# Substitutions in an antibody Fv directed at ribosomal protein uL30

A loop lysine, the second of an adjacent pair, stood out at the site on large ribosomal subunit protein uL30, held between a tryptophan and acidic side chains of the starting Fv. A neighbouring strand and helix made up much of the remaining site. All structures and binding changes described here were computed, not measured.

Target sequence: MPKKLKIKLVKSPIGYSWDQKDTVKRLGLKKLNQVVIKDDLPQIRGMIRKVKHLVEVEEIEEGGSNA

Starting design: VH: QVQLVQSGAEVKKPGSSVKVSCKASGYTFTKGEISWVRQAPGQGLEYLGIIQPKYIAVNYNEKFKGRVTITADKSTSTAYMELSSLRSEDTAVYYCARDEVDDDYYSYAMDVWGQGTMVTVSS VL: DVVMTQSPLSLPVTLGQPASISCRSSQSLLWIEDDTELYWFQQRPGQSPRRLIYKVSNRDSGVPDRFSGSGSGTDFTLKISRVEAEDVGVYYCMQDVQEPSTFGQGTKLEIK

Modelled complex:
Amino acid sequence: MPKKLKIKLVKSPIGYSWDQKDTVKRLGLKKLNQVVIKDDLPQIRGMIRKVKHLVEVEEIEEGGSNA
Amino acid sequence: QVQLVQSGAEVKKPGSSVKVSCKASGYTFTKGEISWVRQAPGQGLEYLGIIQPKYIAVNYNEKFKGRVTITADKSTSTAYMELSSLRSEDTAVYYCARDEVDDDYYSYAMDVWGQGTMVTVSS
Amino acid sequence: DVVMTQSPLSLPVTLGQPASISCRSSQSLLWIEDDTELYWFQQRPGQSPRRLIYKVSNRDSGVPDRFSGSGSGTDFTLKISRVEAEDVGVYYCMQDVQEPSTFGQGTKLEIK
């Protein structure tokens, strides 16, 4: 039952705390409107929660396409 | 030495599809990203999209969404770009280029380019 | 999309004279930690593009020091202090701050 998380950076982290900026970087989000795919893990969900105001998240099934 | 070698030139009819390959060597394929850029004759550069091979995460230029499919094969260190429903205005040289990703979270766009693949679409 | 506008589009230069190419973005390219993903590429006749400058002002390995980049925010410049015959080609700026990455229209440099 390995699920994936599709994460899109939709708001600039400029002007937010260093911790939130670092979390965006640790998620692999390097530019605005970029989509990344991550495994659905507790630590990934914890990072998403910290920056939930900056990202859009979609759960997708393994083998699902990001588009 | 990092190298990107692309498949050979193609001549296609309108309405068909083309799939261009880009074989990477000289680095760990899953630690870089592959961008696709095209250039119509006498024209400028146009970004098509980028793939992160580790998770097969793709970002498309919305202008081409629905016609461009970008994929990668980790076992062969090869990225692919497929363009469907070809039209004459798709005649261009198609380039792949590597984005170097530093362990310090820096990204360095398009530091190495493939030799280009001419795709000609004609009746 | 971020629009990148170059000027001039055609740049005839006398050998040994300086050249300057302007690139303007439709919105600020400033990113985290003053990081600015603004790049310059050179495309010699019949060749693939080659990266010259990364992140505004950093020359790539093997790029002569007569090339320099500068600017911030929305206004950026590529300068060549003394144009040589091998500098003939088309120069493109590119932003990589926001998807999709976008290029300027190109500036064709010629020796007159």
């Amino acid at each position: 039952m390995p699920k994936k998380l599709k994460i899109k950076l939709v708001k600039s982290p400029i002007g937010y705390s260093w911790d939130q900026k670092d979390t965006v970087k640790r998620l692999g989000l390097k530019k605005l409107n970029q989509v990344v795919i991550k495994d659905d893990l507790p630590q990934i969900r914890g990072m998403i929660r910290k920056v939930k105001h900056l990202v859009e998240v979609e759960e997708i099934e393994e083998g699902g396409s990001n588009a | 030495q990092v190298q990107l070698v692309q498949s050979g030139a193609e001549v296609k009819k309108p309405g068909s599809s083309v799939k261009v390959s880009c074989k990477a060597s000289g680095y760990t394929f899953t630690k870089g990203e592959i961008s696709w850029v095209r250039q119509a004759p006498g024209q400028g550069l146009e970004y098509l999209g980028i793939i992160q091979p580790k998770y097969i995460a793709v970002n498309y230029n919305e202008k081409f969404k629905g016609r461009v499919t970008i994929t990668a094969d980790k076992s062969t260190s090869t990225a692919y770009m497929e363009l469907s429903s070809l039209r004459s205005e798709d005649t261009a040289v198609y380039y792949c280029a590597r984005d170097e990703v530093d362990d310090d979270y820096y990204s360095y766009a398009m530091d190495v380019w493939g030799q280009g693949t001419m795709v000609t679409v004609s009746s | 999309d971020v629009v990148m506008t170059q000027s001039p589009l055609s740049l005839p230069v006398t050998l040994g004279q300086p050249a300057s190419i302007s690139c303007r973005s439709s919105q600020s390219l400033l990113w985290i930690e003053d990081d600015t993903e603004l790049y310059w590429f050179q495309q010699r006749p019949g060749q693939s593009p080659r990266r010259l400058i990364y992140k505004v002002s950093n020359r790539d390995s093997g790029v002569p020091d007569r090339f320099s980049g500068s600017g911030s925010g929305t206004d950026f410049t590529l300068k060549i202090s003394r144009v040589e015959a091998e500098d003939v080609g088309v120069y493109y700026c590119m932003q990589d701050v926001q998807e999709p990455s976008t290029f300027g229209q190109g500036t064709k440099l010629e020796i007159k």

Numbering is sequential along each chain, and binder residues are labelled VH or VL.

## VH Ser107 to Leu

Changing VH Ser107 to Leu left predicted binding about the same, and the starting design was retained. Either CDR-H3 side chain rested against target Lys30. A new salt bridge from VH Asp99 to that lysine brought no evident benefit.

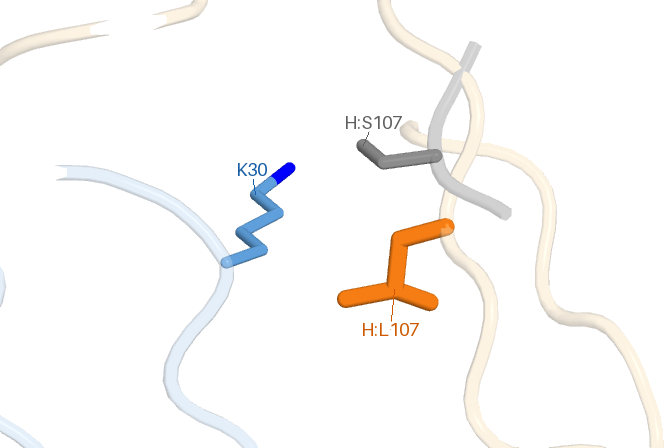
VH Ser107 to Leu beside target Lys30, with the old side chain in gray, the new one in orange and the target in blue. Throughout, dashed lines are the polar contacts of just the one model drawn; the description keeps to bonds found in a majority of the models.

## VL Glu99 to Thr

The variant with VL Glu99 changed to Thr ranked worse than the start. Threonine preserved this CDR-L3 position's backbone hydrogen bond with target Leu32 but lost the salt bridge to target Lys31, suggesting that the charge mattered.

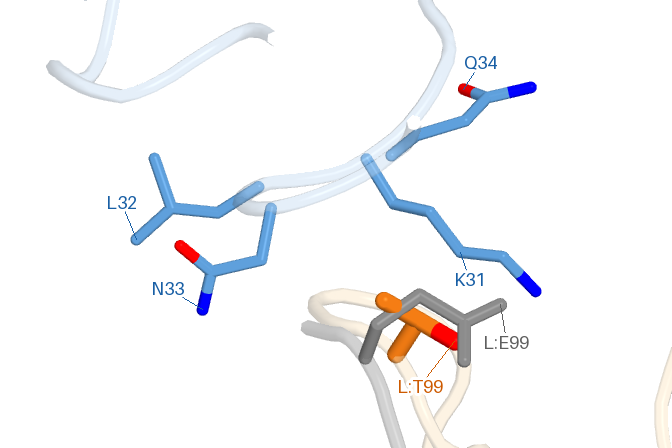
VL Glu99 to Thr, with target Lys31, Leu32, Asn33 and Gln34.

## VH Asn59 to Asp

Predicted binding was far weaker after VH Asn59 was changed to Asp. The CDR-H2 asparagine had lain against target Gln34 and Val35, hydrogen bonding to the latter's backbone, whereas the variant could not be placed reliably. Aspartate lacks the amide's hydrogen bond donor and probably introduced an unpaired charge.

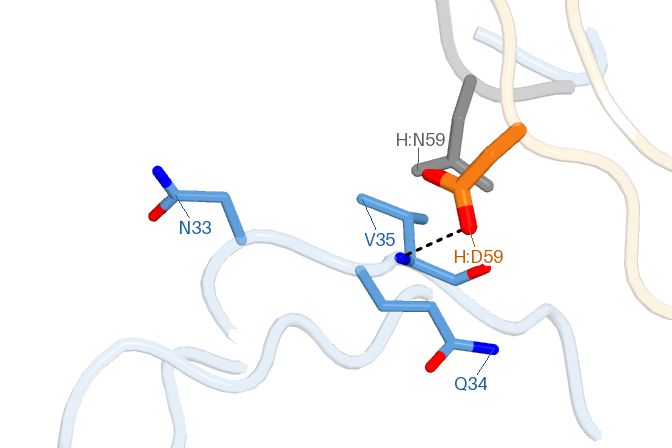
VH Asn59 to Asp, with target Asn33, Gln34 and Val35.

## VH Ser107 to Arg

The substitution of VH Ser107 to Arg scored about level with the start and was not kept. Arginine formed hydrogen bonds to target Lys30 and Gln34 but approached the like charge of target Lys31. Target Lys30 also exchanged its salt bridge with VH Glu33 for one with VL Glu37, so gains and losses may have cancelled.

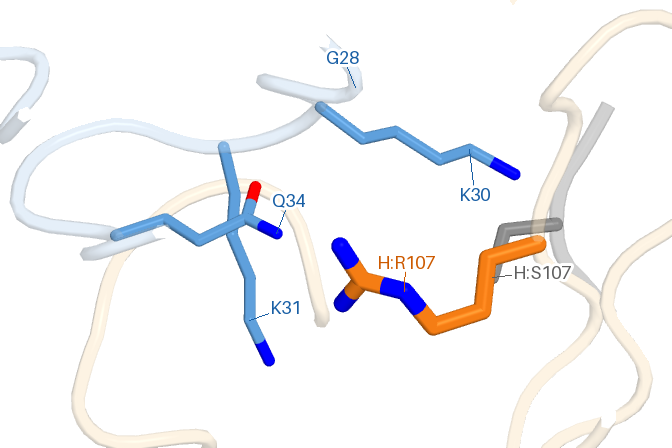
VH Ser107 to Arg, with target Gly28, Lys30, Lys31 and Gln34.

## VL Asp96 to Gln

With VL Asp96 changed to Gln, the variant outperformed the start in silico and became the best design so far. Glutamine in CDR-L3 stayed against target Lys31 without the former salt bridge, while VH Asp99 paired with target Lys30 and VL Glu99 reached target Gln34. Both gains had also accompanied VH Leu107 without benefit, so the contacts did not fully explain the improvement.

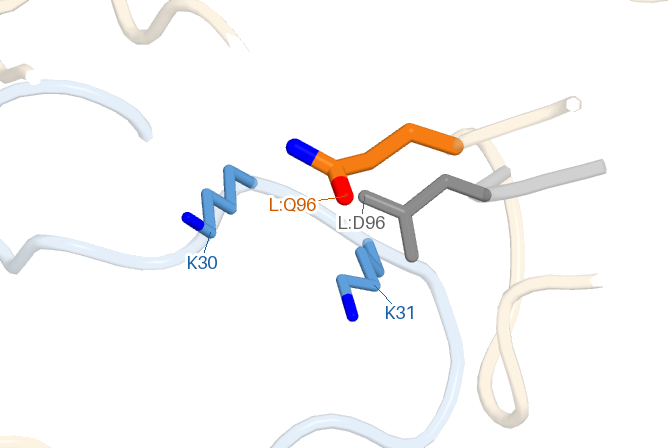
VL Asp96 to Gln, with target Lys30 and Lys31.

## VL Gln98 to Leu

Changing VL Gln98 to Leu gave a far poorer predicted binder than the best design so far. Both side chains touched target Leu32, but target Lys25 in the helix lost its packing with VH Tyr105 and its salt bridge with VL Glu33. The cost may have come from a shift in how the Fv sat.

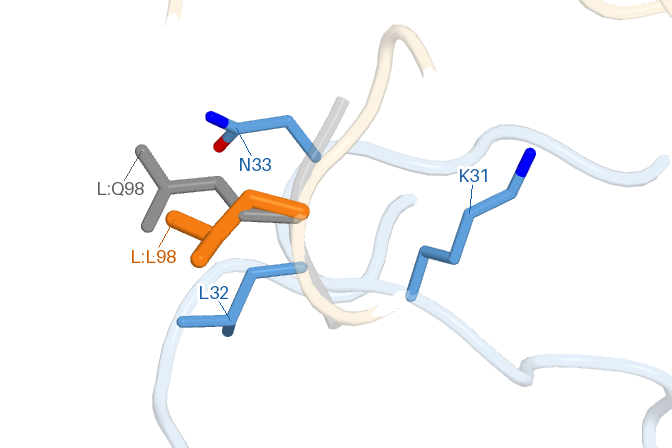
VL Gln98 to Leu, with target Lys31, Leu32 and Asn33.

## VH Tyr105 to Val, VL Ile32 to Asp and VL Gln96 to Ala

Together, VH Tyr105 to Val, VL Ile32 to Asp and VL Gln96 to Ala underperformed in silico. The old side chains had covered target Lys25 and Arg26, Pro13 and Lys21, and Lys31, respectively, while their replacements only grazed the surface. Reduced packing was a plausible cause, although no single substitution could be blamed.

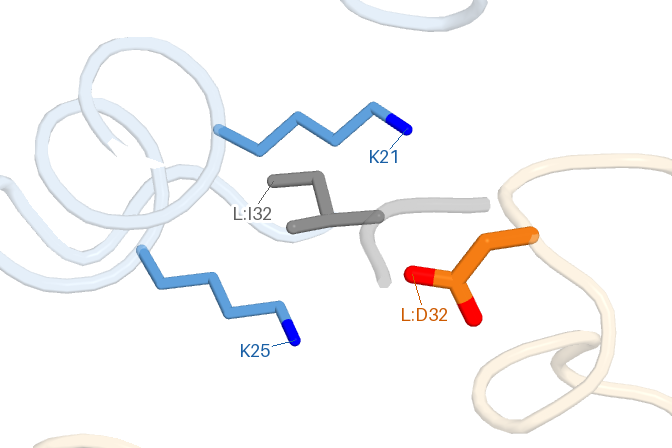
VL Ile32 to Asp near target Lys21 and Lys25, with the old binder superposed on the new pose.

## VH Gln52 to Lys, VL Gln96 to Asp and VL Val97 to Ser

A variant combining VH Gln52 to Lys, VL Gln96 to Asp and VL Val97 to Ser scored far below the best design so far. VL Asp96 regained its salt bridge to target Lys31, and VL Ser97 kept the backbone bond to target Leu32. However, VH Tyr55 and Ala57 came away from target Ile37, and VH Asp99 no longer paired with target Lys30. The reversion and an added lysine near a basic site may both have contributed.

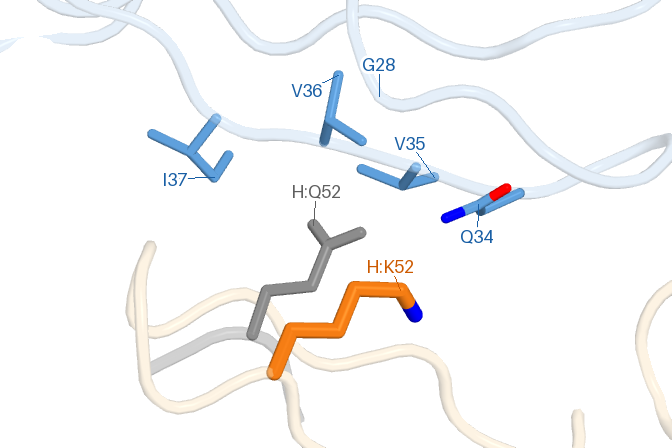
VH Gln52 to Lys, with target Gly28 and Gln34 through Ile37.

## VH Gln52 to Phe

On its own, VH Gln52 to Phe ranked far worse. Glutamine had only brushed target Gly28 and the strand from Gln34 to Val36, and no dependable binding mode emerged with phenylalanine. There may have been too little room for a rigid aromatic ring.

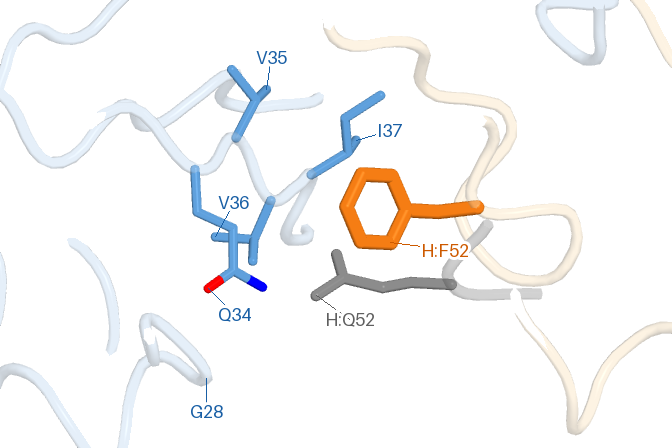
VH Gln52 to Phe, with target Gly28 and Gln34 through Ile37.

## VH Glu33 to Tyr, VH Tyr105 to Ile and VH Ser107 to Thr

Predicted binding was much weaker with VH Glu33 to Tyr, VH Tyr105 to Ile and VH Ser107 to Thr. Target Lys30 lost its salt bridges to VH Glu33 and Asp99 and its hydrogen bond to VH Ser107. VH Ile105 still met target Lys25 but not Arg26. Depriving target Lys30 of polar partners probably mattered, though the substitutions were not separated.

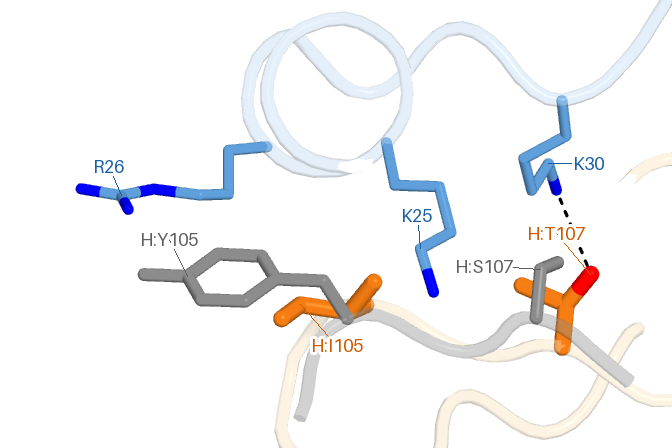
VH Tyr105 to Ile and VH Ser107 to Thr, with target Lys25, Arg26 and Lys30.

## VL Ser101 to Asp

Changing VL Ser101 to Asp produced a better predicted binder, and the substitution was carried forward alongside VL Gln96. At this CDR-L3 position, a hydrogen bond to target Lys31 became a salt bridge. Aspartate apparently supplied a complementary charge where a short side chain already reached the lysine.

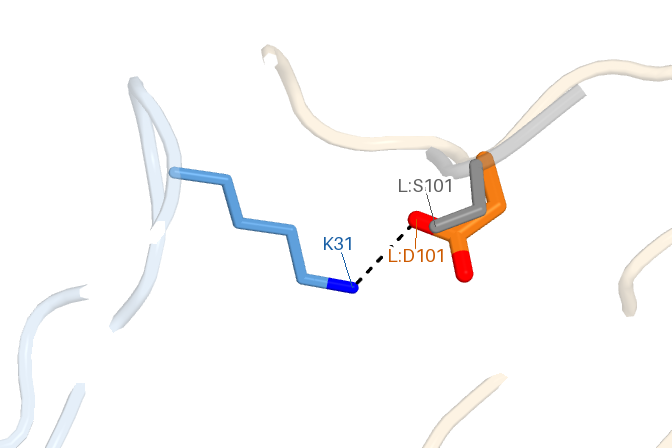
VL Ser101 to Asp, with target Lys31.

## VH Gln52 to Leu, VH Asn59 to Trp and VL Gln96 to Met

The combination of VH Gln52 to Leu, VH Asn59 to Trp and VL Gln96 to Met ranked far worse than the new best design so far. Its placement was too uncertain to assign contacts. Each substitution replaced an amide with a hydrophobic group, and losing the bond from VH Asn59 to target Val35 was one possible cause.

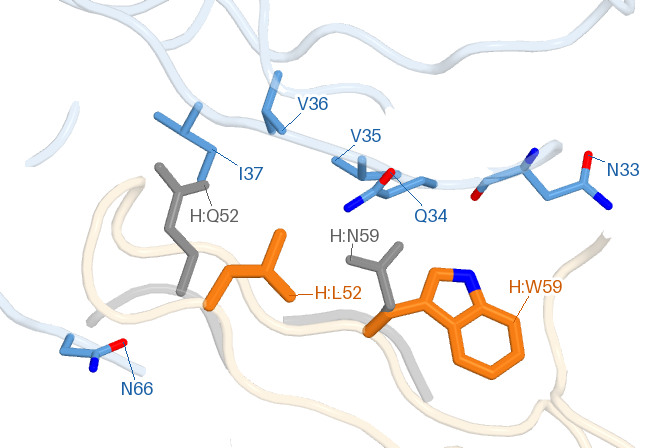
VH Asn59 to Trp and VH Gln52 to Leu, with target Asn33 through Ile37 and Asn66.

## VH Asn59 to Leu, VH Ser107 to Ala and VL Val97 to Ile

The variant carrying VH Asn59 to Leu, VH Ser107 to Ala and VL Val97 to Ile underperformed by a wide margin in silico. VH Leu59 and Ala107 kept their neighbours but lost the hydrogen bonds to target Val35 and Lys30, respectively. VL Ile97 preserved the backbone bond to target Leu32. Nonpolar contact seemed unable to replace the missing bonds.

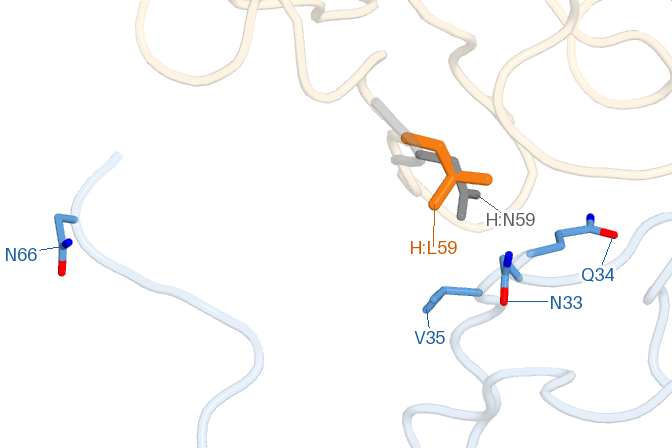
VH Asn59 to Leu, with target Asn33, Gln34, Val35 and Asn66.

## VH Gln52 to Glu, VH Val58 to Thr and VL Leu29 to Val

With VH Gln52 to Glu, VH Val58 to Thr and VL Leu29 to Val, predicted binding was stronger, and all three were kept. VH Thr58 hydrogen bonded to target Asn66, which valine had engaged through its backbone. Neither VH Glu52 nor VL Val29 touched the target consistently, and VL Trp31 lost its bond to the target Lys30 backbone. The new hydroxyl or the added negative charge may have helped, but neither was tested alone.

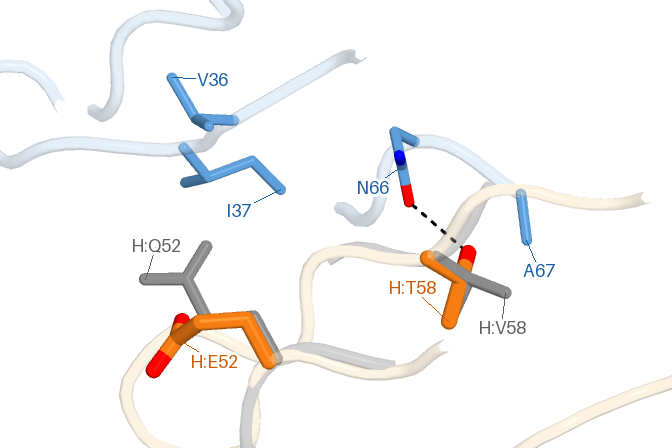
VH Val58 to Thr and VH Gln52 to Glu, with target Val36, Ile37, Asn66 and Ala67.

## VH Ala57 to Arg

The substitution of VH Ala57 to Arg scored far below the best design so far. Arginine retained contact with target Val36 and Ile37 and added a hydrogen bond to the target Val35 backbone. Elsewhere, VH Tyr55 left target Lys38, and VH Tyr105 left target Lys25 and Arg26. Accommodating a long, positive side chain may have displaced both tyrosines.

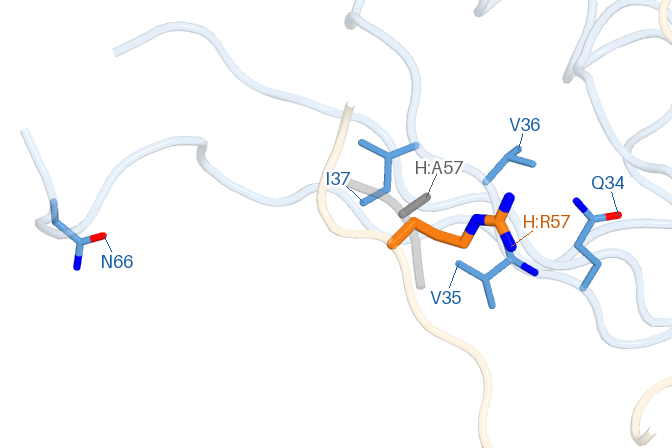
VH Ala57 to Arg, with target Gln34 through Ile37 and Asn66.

## VH Tyr105 to Phe

Changing VH Tyr105 to Phe made little difference to predicted binding, and tyrosine was retained. Either CDR-H3 ring lay against target Lys25 and Arg26, suggesting that the hydroxyl was dispensable. An added salt bridge between VL Glu33 and target Lys21 gave no clear advantage.

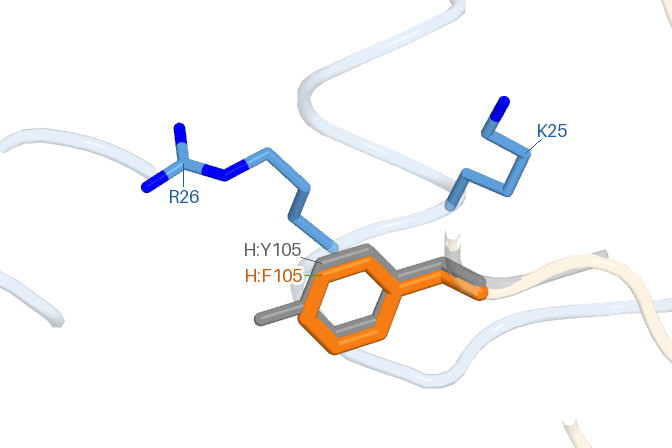
VH Tyr105 to Phe, with target Lys25 and Arg26.

## VL Leu30 to Ile

The variant with VL Leu30 changed to Ile ranked about level with the best design so far and was not adopted. Both isomers merely skimmed target Ile14, consistent with a peripheral role for this CDR-L1 position.

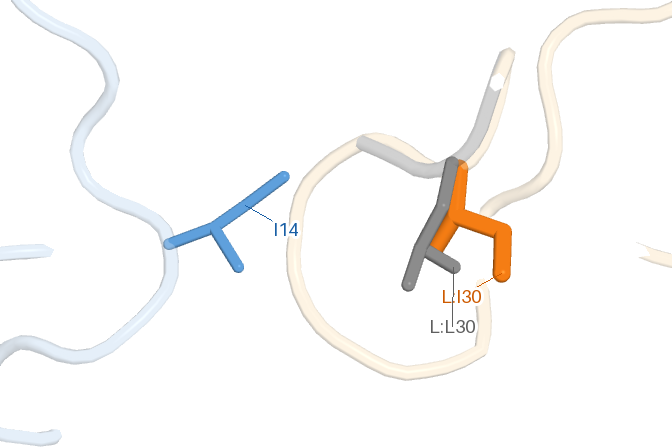
VL Leu30 to Ile, with target Ile14.

## The final design and the target's preferences

The best design overall combined VH Gln52 to Glu, VH Val58 to Thr, VL Leu29 to Val, VL Asp96 to Gln and VL Ser101 to Asp. It ranked far better than the start, and its interface was predicted with confidence.

Final design: VH: QVQLVQSGAEVKKPGSSVKVSCKASGYTFTKGEISWVRQAPGQGLEYLGIIEPKYIATNYNEKFKGRVTITADKSTSTAYMELSSLRSEDTAVYYCARDEVDDDYYSYAMDVWGQGTMVTVSS VL: DVVMTQSPLSLPVTLGQPASISCRSSQSVLWIEDDTELYWFQQRPGQSPRRLIYKVSNRDSGVPDRFSGSGSGTDFTLKISRVEAEDVGVYYCMQQVQEPDTFGQGTKLEIK

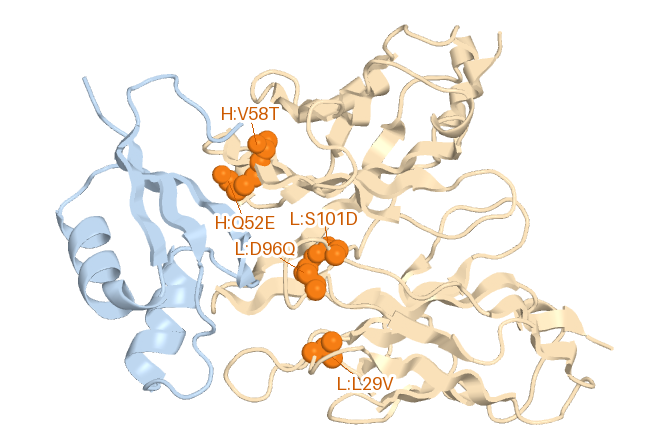
The final complex, with the target in pale blue, the binder in pale orange and side chains that differ from the start as orange spheres.

The predictions favored well-placed acidic and polar partners for the paired lysines: VH Glu33, Asp99 and Ser107 for target Lys30, and VL Glu99 and Asp101 for target Lys31. More charge was not always preferred, since glutamine outranked aspartate at VL position 96. VL Trp31 lay against both lysines, while the backbones of VL Val97 and Glu99 held target Leu32.

Along the target strand, the predictions favored an amide at VH position 59 and a small residue at VH position 57, beside the ring of VH Tyr55. VH Glu52 and Thr58 were supported only as part of a combination. The target helix was met by an aromatic ring at VH position 105, together with VH Tyr106, VL Ile32 and VL Glu33. The computed results argued against hydrophobic or positive residues at VH position 52, arginine at VH position 57, leucine at VL position 98, and any tested replacement of VH Asn59.